The target is a bacterial DUF3024 domain-containing protein.

Target sequence: MALSEFERKRVEKVMEAFMERRRPPAHVRDRLDFVWRLEGQSVSLYEVRPLMDDASRIVENPVFKATFVRKSGRWKLYWQRADLKWHGYDPHPELASLEDVLQVVEKDEYACFFG

Starting binder sequence: NYNGILEQMLKKKKEKLEKSGDVKKIKWALEDVEIEVDYLKKQGIGPIALKLYEKLREEYKKMLK

Structure prediction before any mutation:
């Protein structure tokens, strides 16, 4: 189920602010960057790098996924583990806002998102 | 992601490059590591990843000597 136009615009505003403070400097972005996506009710962030052998191909490494739960108005926070599956982030499995999600991800108390 | 995925991927990549002796690919990998170290330091994030990349930087430098 997709977000409303109002909800999408709020997500865009929040994620654009995050990108402004966390995006690598412009001169390195062809080697290291981040992208985010909104797909249905899920916002996700990936670290992106070109392939060594073929710079036209991009490798995306997941950082987090946050899924909006309409019934509660809250966001479920996930991270990808070594099995390459999304797992709930046990310290904060659900947060009240996307802004709160980003604060948790940026603090990265247990080195799960950035290391 | 960082409880093992990154470390395992980087170790496999390093071992493959070391066995190949492909200087061009090793230089590319070193550049990626230097970019990551600089990014993590400037952002003040990823302290465990930073230590991993700093060690890897020195390992790649040795391969190029």
């Amino acid at each position: 189920m997709a977000l409303s136009e109002f909800e999408r615009k709020r997500v865009e505003k929040v994620m654009e602010a995050f990108m402004e403070r966390r995006r690598p400097p412009a001169h390195v972005r062809d080697r290291l960057d981040f992208v985010w996506r909104l797909e249905g009710q899920s916002v996700s962030l990936y670290e992106v790098r070109p392939l060594m052998d073929d710079a036209s191909r991009i490798v995306e490494n997941p950082v987090f996924k946050a899924t909006f739960v309409r019934k509660s108005g809250r966001w479920k926070l996930y991270w990808q583990r070594a099995d390459l599956k999304w797992h709930g982030y046990d310290p904060h499995p659900e947060l009240a806002s996307l802004e709160d999600v980003l604060q948790v991800v940026e603090k990265d108390e247990y080195a799960c998102f950035f290391g | 992601n960082y409880n093992g995925i990154l470390e395992q991927m980087l170790k496999k990549k390093k071992e493959k490059l070391e066995k190949s002796g492909d200087v061009k690919k090793i230089k590319w990998a070193l550049e990626d590591v230097e970019i990551e170290v600089d990014y993590l330091k400037k952002q003040g994030i990823g302290p465990i990843a930073l230590k991993l990349y700093e060690k890897l930087r020195e390992e790649y430098k040795k391969m190029l000597k």

Every structure and binding outcome here is computed, not measured.

## Mutant 1

With I to K at position 5, D to E at position 32 and G to F at position 46, the target is predicted to find this binder a far looser partner. Originally, binder I5 rests against target A82, binder D32 forms a salt bridge with target R31, and binder G46 shares a backbone hydrogen bond with target G115. The mutant cannot be placed reliably, so the cause is unclear. The starting binder remains the best design so far.

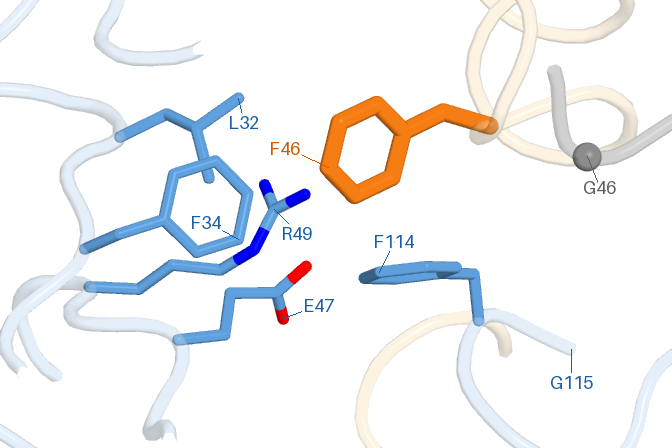
G to F at position 46, with the old side chain gray, the new one orange and target residues, including F114 and G115, blue. In every panel, a dashed line is a polar contact in that particular model; only those that persist from model to model count as bonds in the text.

## Mutant 2

L to A at position 17 and I to V at position 48 leave the predicted hold far looser. Binder L17, in helix 1, had touched target M52, while binder I48, in helix 3, bonded to target G115 through its backbone. Both mutations trim nonpolar surface, but no dependable pose shows which matters.

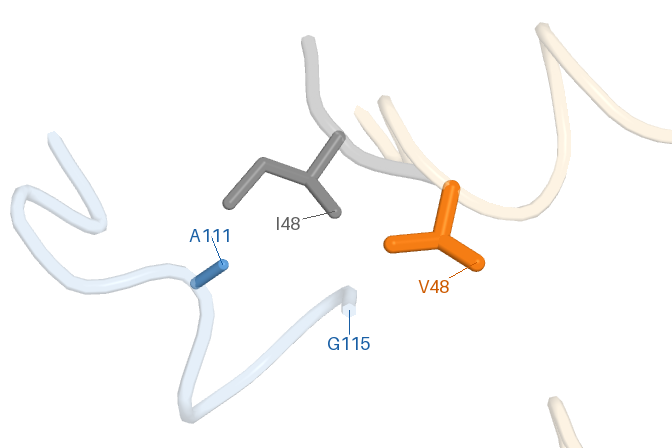
I to V at position 48, with target A111 and G115.

## Mutant 3

Per the model, combining K to Q at position 25, E to Q at position 36 and G to I at position 46 probably impairs recognition severely. Neutral glutamines cannot keep the salt bridges from binder K25 and E36 to target D53 and R49, and isoleucine restricts a loop more than glycine does. With the pose uncertain, these are only possible causes.

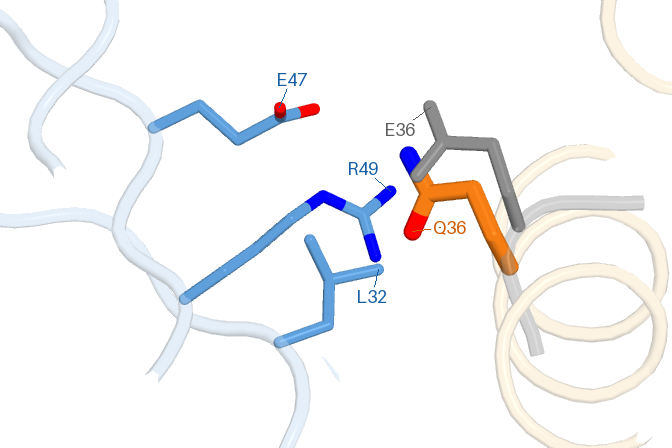
E to Q at position 36, overlaid on the earlier pose, with target L32, E47 and R49.

## Mutant 4

If N to L at position 1 is introduced alone, the target is expected to find the binder a far looser partner. Binder N1 only grazes target W79, Q80, C112 and F113, yet the mutant has no reliable placement. Such faint contacts do not explain the loss.

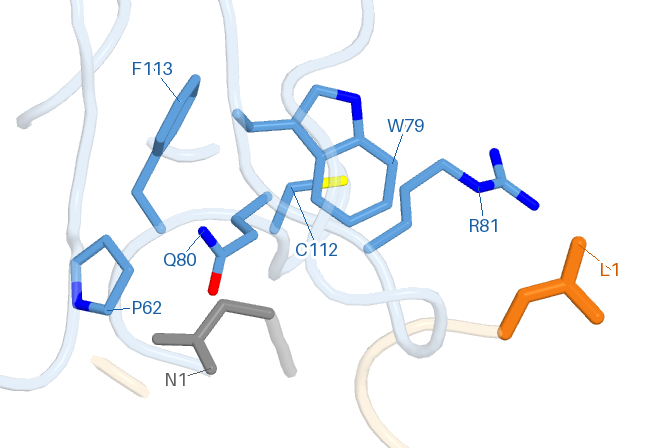
N to L at position 1, overlaid on the earlier pose, with target W79, Q80, C112 and F113.

## Mutant 5

M to I at position 9, E to I at position 31 and Q to A at position 43 greatly loosen the modelled hold. Binder M9 had no steady contact, but in helix 2, binder E31 paired with target R31 and binder Q43 hydrogen-bonded to target R22. Removing polar partners for two arginines may be why no clear pose emerges.

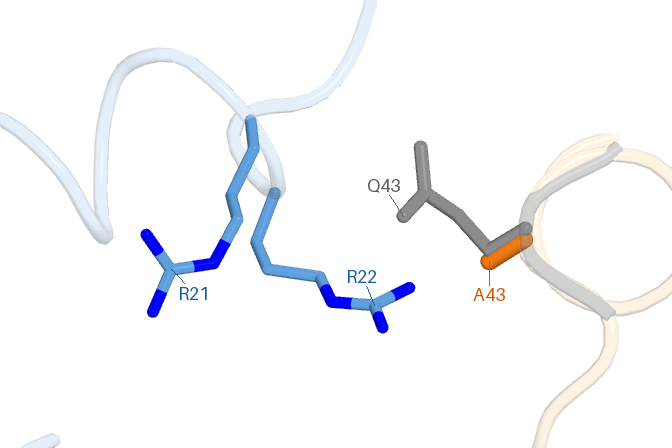
Q to A at position 43, overlaid on the earlier pose, with target R21 and R22.

## Mutant 6

The model suggests that L to R at position 17, E to D at position 31 and Y to L at position 53 badly impair recognition. A charge replaces the leucine beside target M52, and the acid facing target R31 shortens. Binder Y53 had only brushed target R49. The mutant's placement is unresolved, and the effects cannot be separated.

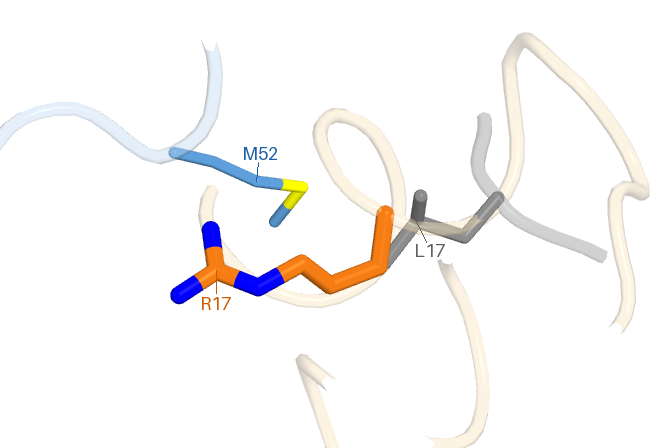
L to R at position 17, overlaid on the earlier pose, with target M52.

## Mutant 7

L to R at position 17, now with G to E at position 46, makes a far looser predicted partner, again without a trustworthy pose. Target M52 plausibly prefers leucine to either alanine or arginine, although binder position 17 has not been changed alone.

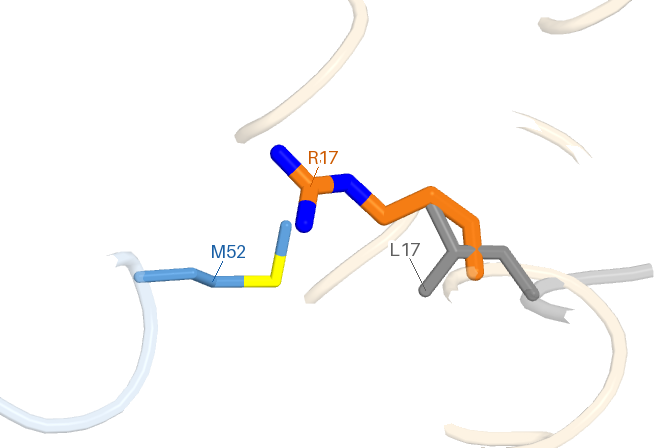
L to R at position 17 beside target M52, laid onto the earlier pose.

## Mutant 8

N to L at position 1, N to Y at position 3 and K to R at position 25 leave the computed hold far looser. Binder N3 had scarcely met target A111, and arginine keeps the charge that paired with target D53. The leucine already unsettled the pose by itself and could account for the same result here.

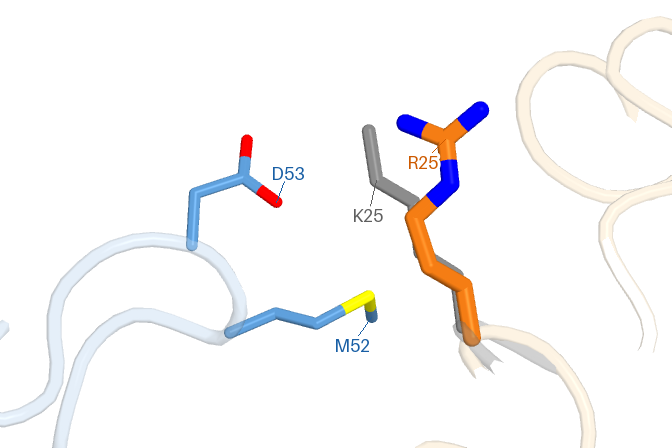
K to R at position 25, overlaid on the earlier pose, with target M52 and D53.

## Mutant 9

Per the model, I to T at position 5, D to A at position 32 and Y to F at position 39 probably weaken recognition greatly. Binder Y39 lies against target P24, L32 and F34 and hydrogen-bonds to the backbone of target R22. Phenylalanine keeps the ring but lacks the hydroxyl, while alanine cannot pair with target R31. Either loss might contribute, though the new pose is too uncertain to tell.

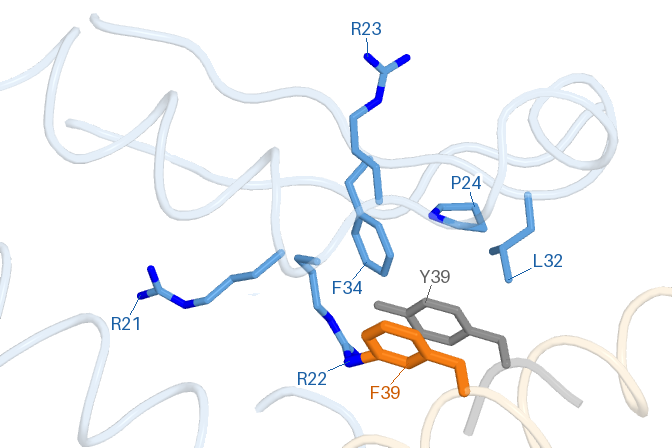
Y to F at position 39, with target R22, P24, L32 and F34.

## Mutant 10

Given Y to V at position 2, W to A at position 28 and A to Y at position 49, the target is predicted to find a far looser partner. Binder Y2 had only skimmed the target, whereas binder W28 covered target R31 and M52, and binder A49 sat against target G115. Lost packing and new crowding are both plausible, with no reliable pose to decide.

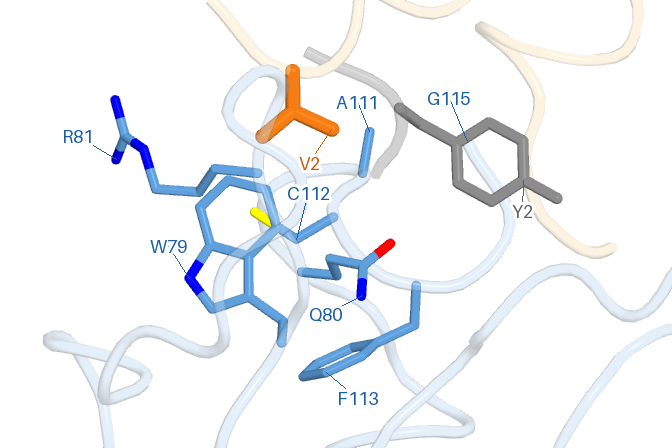
Y to V at position 2, overlaid on the earlier pose, with target W79, A111 and C112.

## Mutant 11

K to R at position 13 and Y to H at position 39 leave the predicted hold far looser and the pose unresolved. Binder K13 had hardly reached target M52, so suspicion falls on histidine, which is smaller and more polar than tyrosine and may suit the target's nonpolar patch poorly.

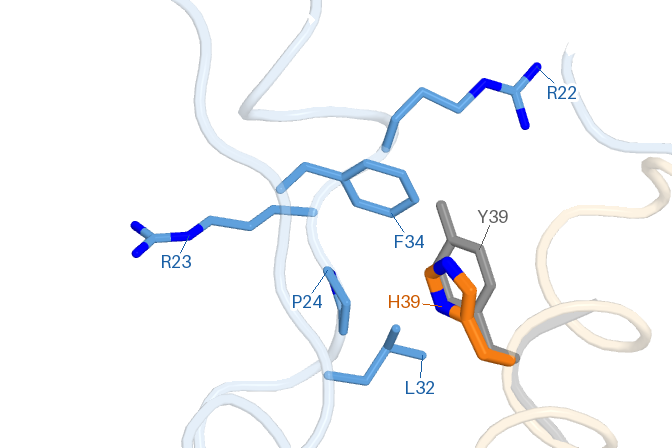
Y to H at position 39, overlaid on the earlier pose, with target R22, P24, L32 and F34.

## Mutant 12

Per the model, I to G at position 5 probably enhances recognition. Binder I5 had leaned on target A82, while glycine makes no steady contact, so the local contacts do not explain the gain. Glycine's small size and flexibility may let the start of the chain settle differently: binder Y2 now lies against target W79, P91, Y110 and C112. This mutant becomes the best design so far.

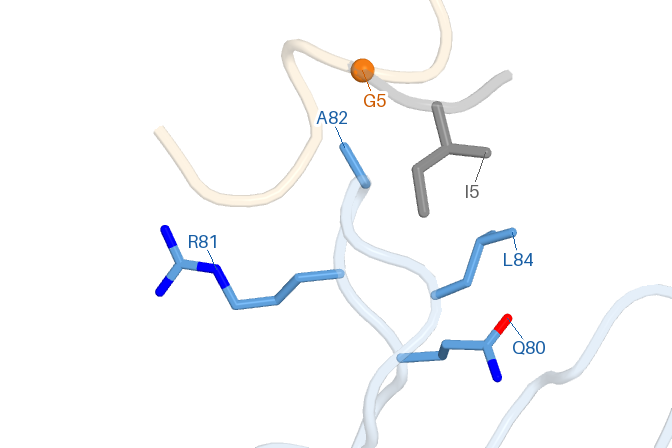
I to G at position 5, with target Q80, R81, A82 and L84.

## Mutant 13

Adding Y to Q at position 2, E to D at position 31 and D to E at position 32 makes a looser predicted partner than the best design so far. Binder Q2 only brushes target Y110 and C112, where tyrosine had nestled. Target R31 keeps its salt bridge to binder position 31, but loses the one to position 32 and its packing with binder W28. Ring contact and acid placement may both matter. The mutations are dropped.

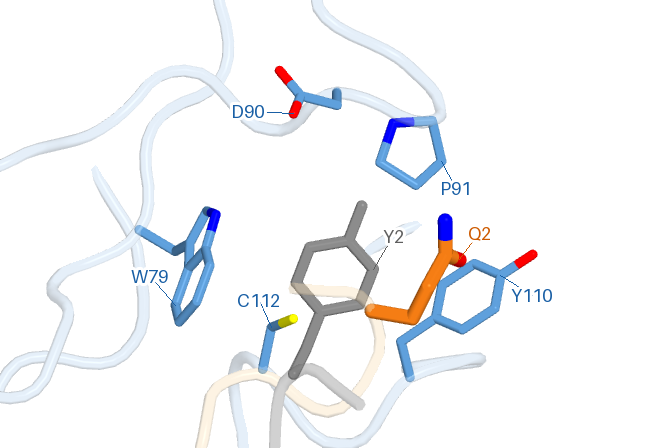
Y to Q at position 2, with target W79, P91, Y110 and C112.

## Mutant 14

E to L at position 31 leaves the modelled hold far looser, with no dependable pose. Leucine cannot replace the salt bridge to target R31. Because this mutation stands alone, it is cleaner evidence that the position favors an acid.

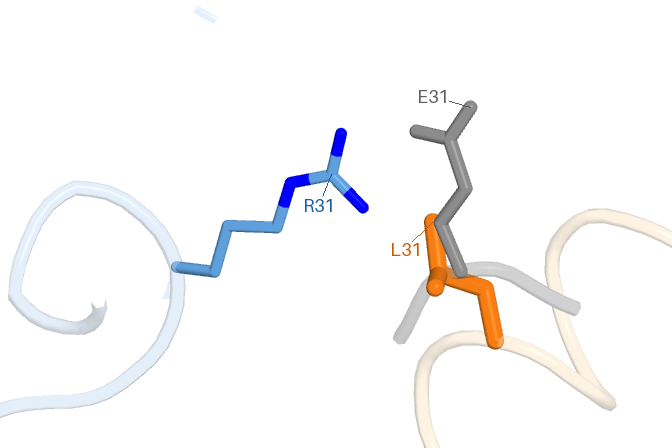
E to L at binder position 31, with target R31.

## Mutant 15

The model suggests that A to R at position 29 and G to M at position 46 severely impair recognition. Binder A29 had lightly touched target M52, and binder G46 target F114 and G115. Larger side chains may not fit, but the mutant cannot be placed well enough to check.

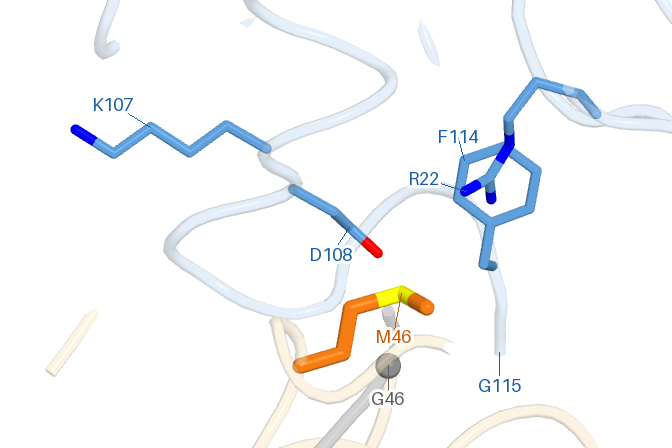
G to M at position 46, with target R22, F114 and G115.

## Mutant 16

With I to V at position 35 and Q to S at position 43, the target is expected to find a far looser partner. Binder V35 still meets target L32 but loses target R31. Binder S43 keeps just a backbone hydrogen bond from glutamine's network with target R21 and R22. Both shorter side chains seem to lack reach, and new packing between binder I45 and target R22 does not compensate.

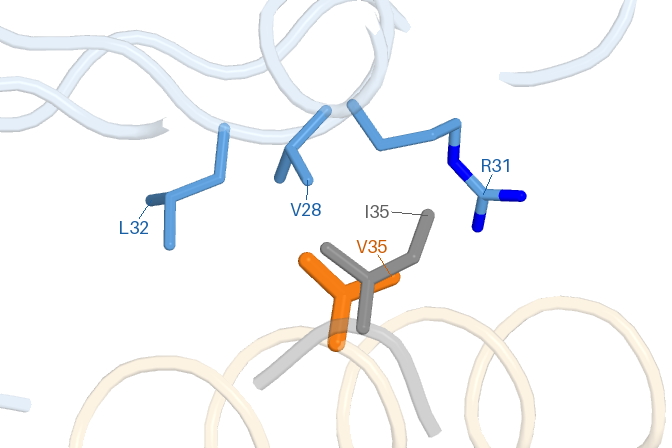
I to V at position 35, with target V28, R31 and L32.

## Mutant 17

L to K at position 6 and K to E at position 13 leave the predicted hold tighter than in the best design so far. Binder L6 had no steady contact, whereas K6 forms a salt bridge with target E47. Binder N3 gains a backbone hydrogen bond with target A82, as does binder G5 with target Q80 and R81. Position 13 still only grazes target M52, so the contacts point toward the lysine without isolating it. Both mutations are carried forward with G5.

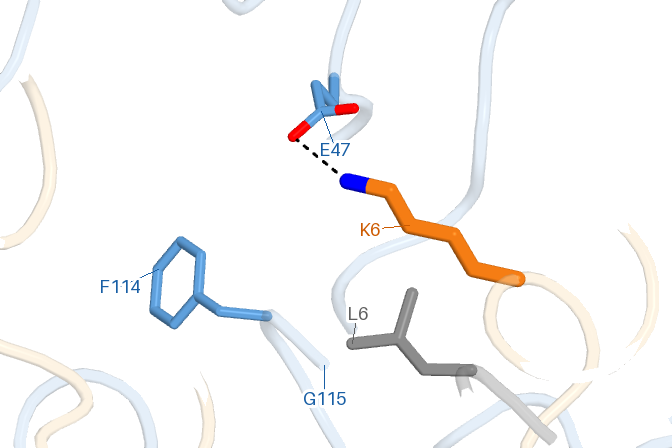
L to K at position 6, the old binder overlaid on the new pose, with target E47, F114 and G115.

## Mutant 18

Per the model, N to F at position 1, K to R at position 25 and I to T at position 48 probably leave recognition about as it was. Binder F1 skims target W79 and R81, binder R25 adds a salt bridge to target D53, and binder T48 adds a hydrogen bond to the backbone of target E109. Binder L17 loses target M52, however, perhaps offsetting the gains. These mutations are not kept.

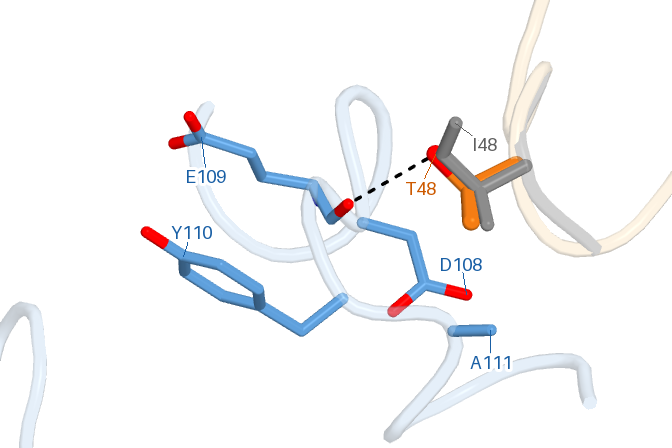
I to T at position 48, with target E109 and A111.

## Mutant 19

If W to R at position 28, E to H at position 36 and Q to H at position 43 are introduced, the target is predicted to find the binder a tighter partner. Binder E36 had paired with target R49 but sat near the like charge of target E47. Histidine instead hydrogen-bonds to that glutamate and touches target L32, plausibly relieving repulsion, while binder E13 takes up target R49.

Binder R28 keeps tryptophan's contacts with target R31 despite their shared charge, and trades target P50 and M52 for A55. Binder H43 still hydrogen-bonds to target R22. No single mutation can take the credit, and all three are kept.

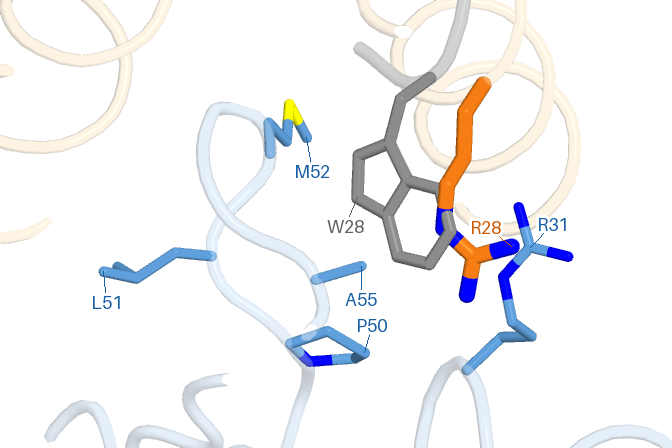
W to R at position 28, with target R31, P50, M52 and A55.

## What the predictions favor

Mutant 19 is the best overall, predicted to bind far better than the start. It carries the new residues G5, K6, E13, R28, H36 and H43.

Final sequence: NYNGGKEQMLKKEKEKLEKSGDVKKIKRALEDVEIHVDYLKKHGIGPIALKLYEKLREEYKKMLK

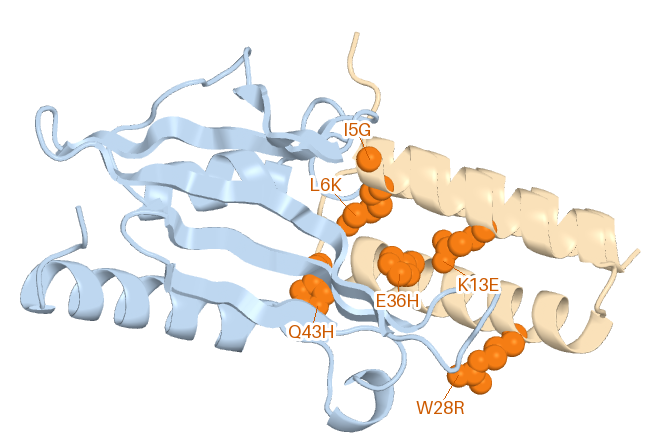
The final complex, with the target pale blue, the binder pale orange and side chains that differ from the start as orange spheres.

Along binder helix 2, the predictions favor acids at positions 31 and 32 for target R31, isoleucine at 35 against target R31 and L32, and tyrosine at 39 on the target's P24, L32 and F34 patch. Position 36 appears suited to a hydrogen-bond partner for target E47, and position 43 to a polar side chain long enough to engage target R22. Position 28 accommodates tryptophan or arginine, both large enough to lie along target R31.

Near the start of the binder, they favor an aromatic ring at position 2, glycine at 5 where the two backbones meet, lysine at 6 for target E47, glutamate at 13 for target R49, and leucine at 17 for target M52.

The clearest things to avoid are leucine at binder positions 1 and 31, each a large predicted loss alone. With less certainty, because the mutations came in groups, the predictions also discourage replacing binder L17, D32, Y39 or G46, or shortening the side chains at positions 35 and 43.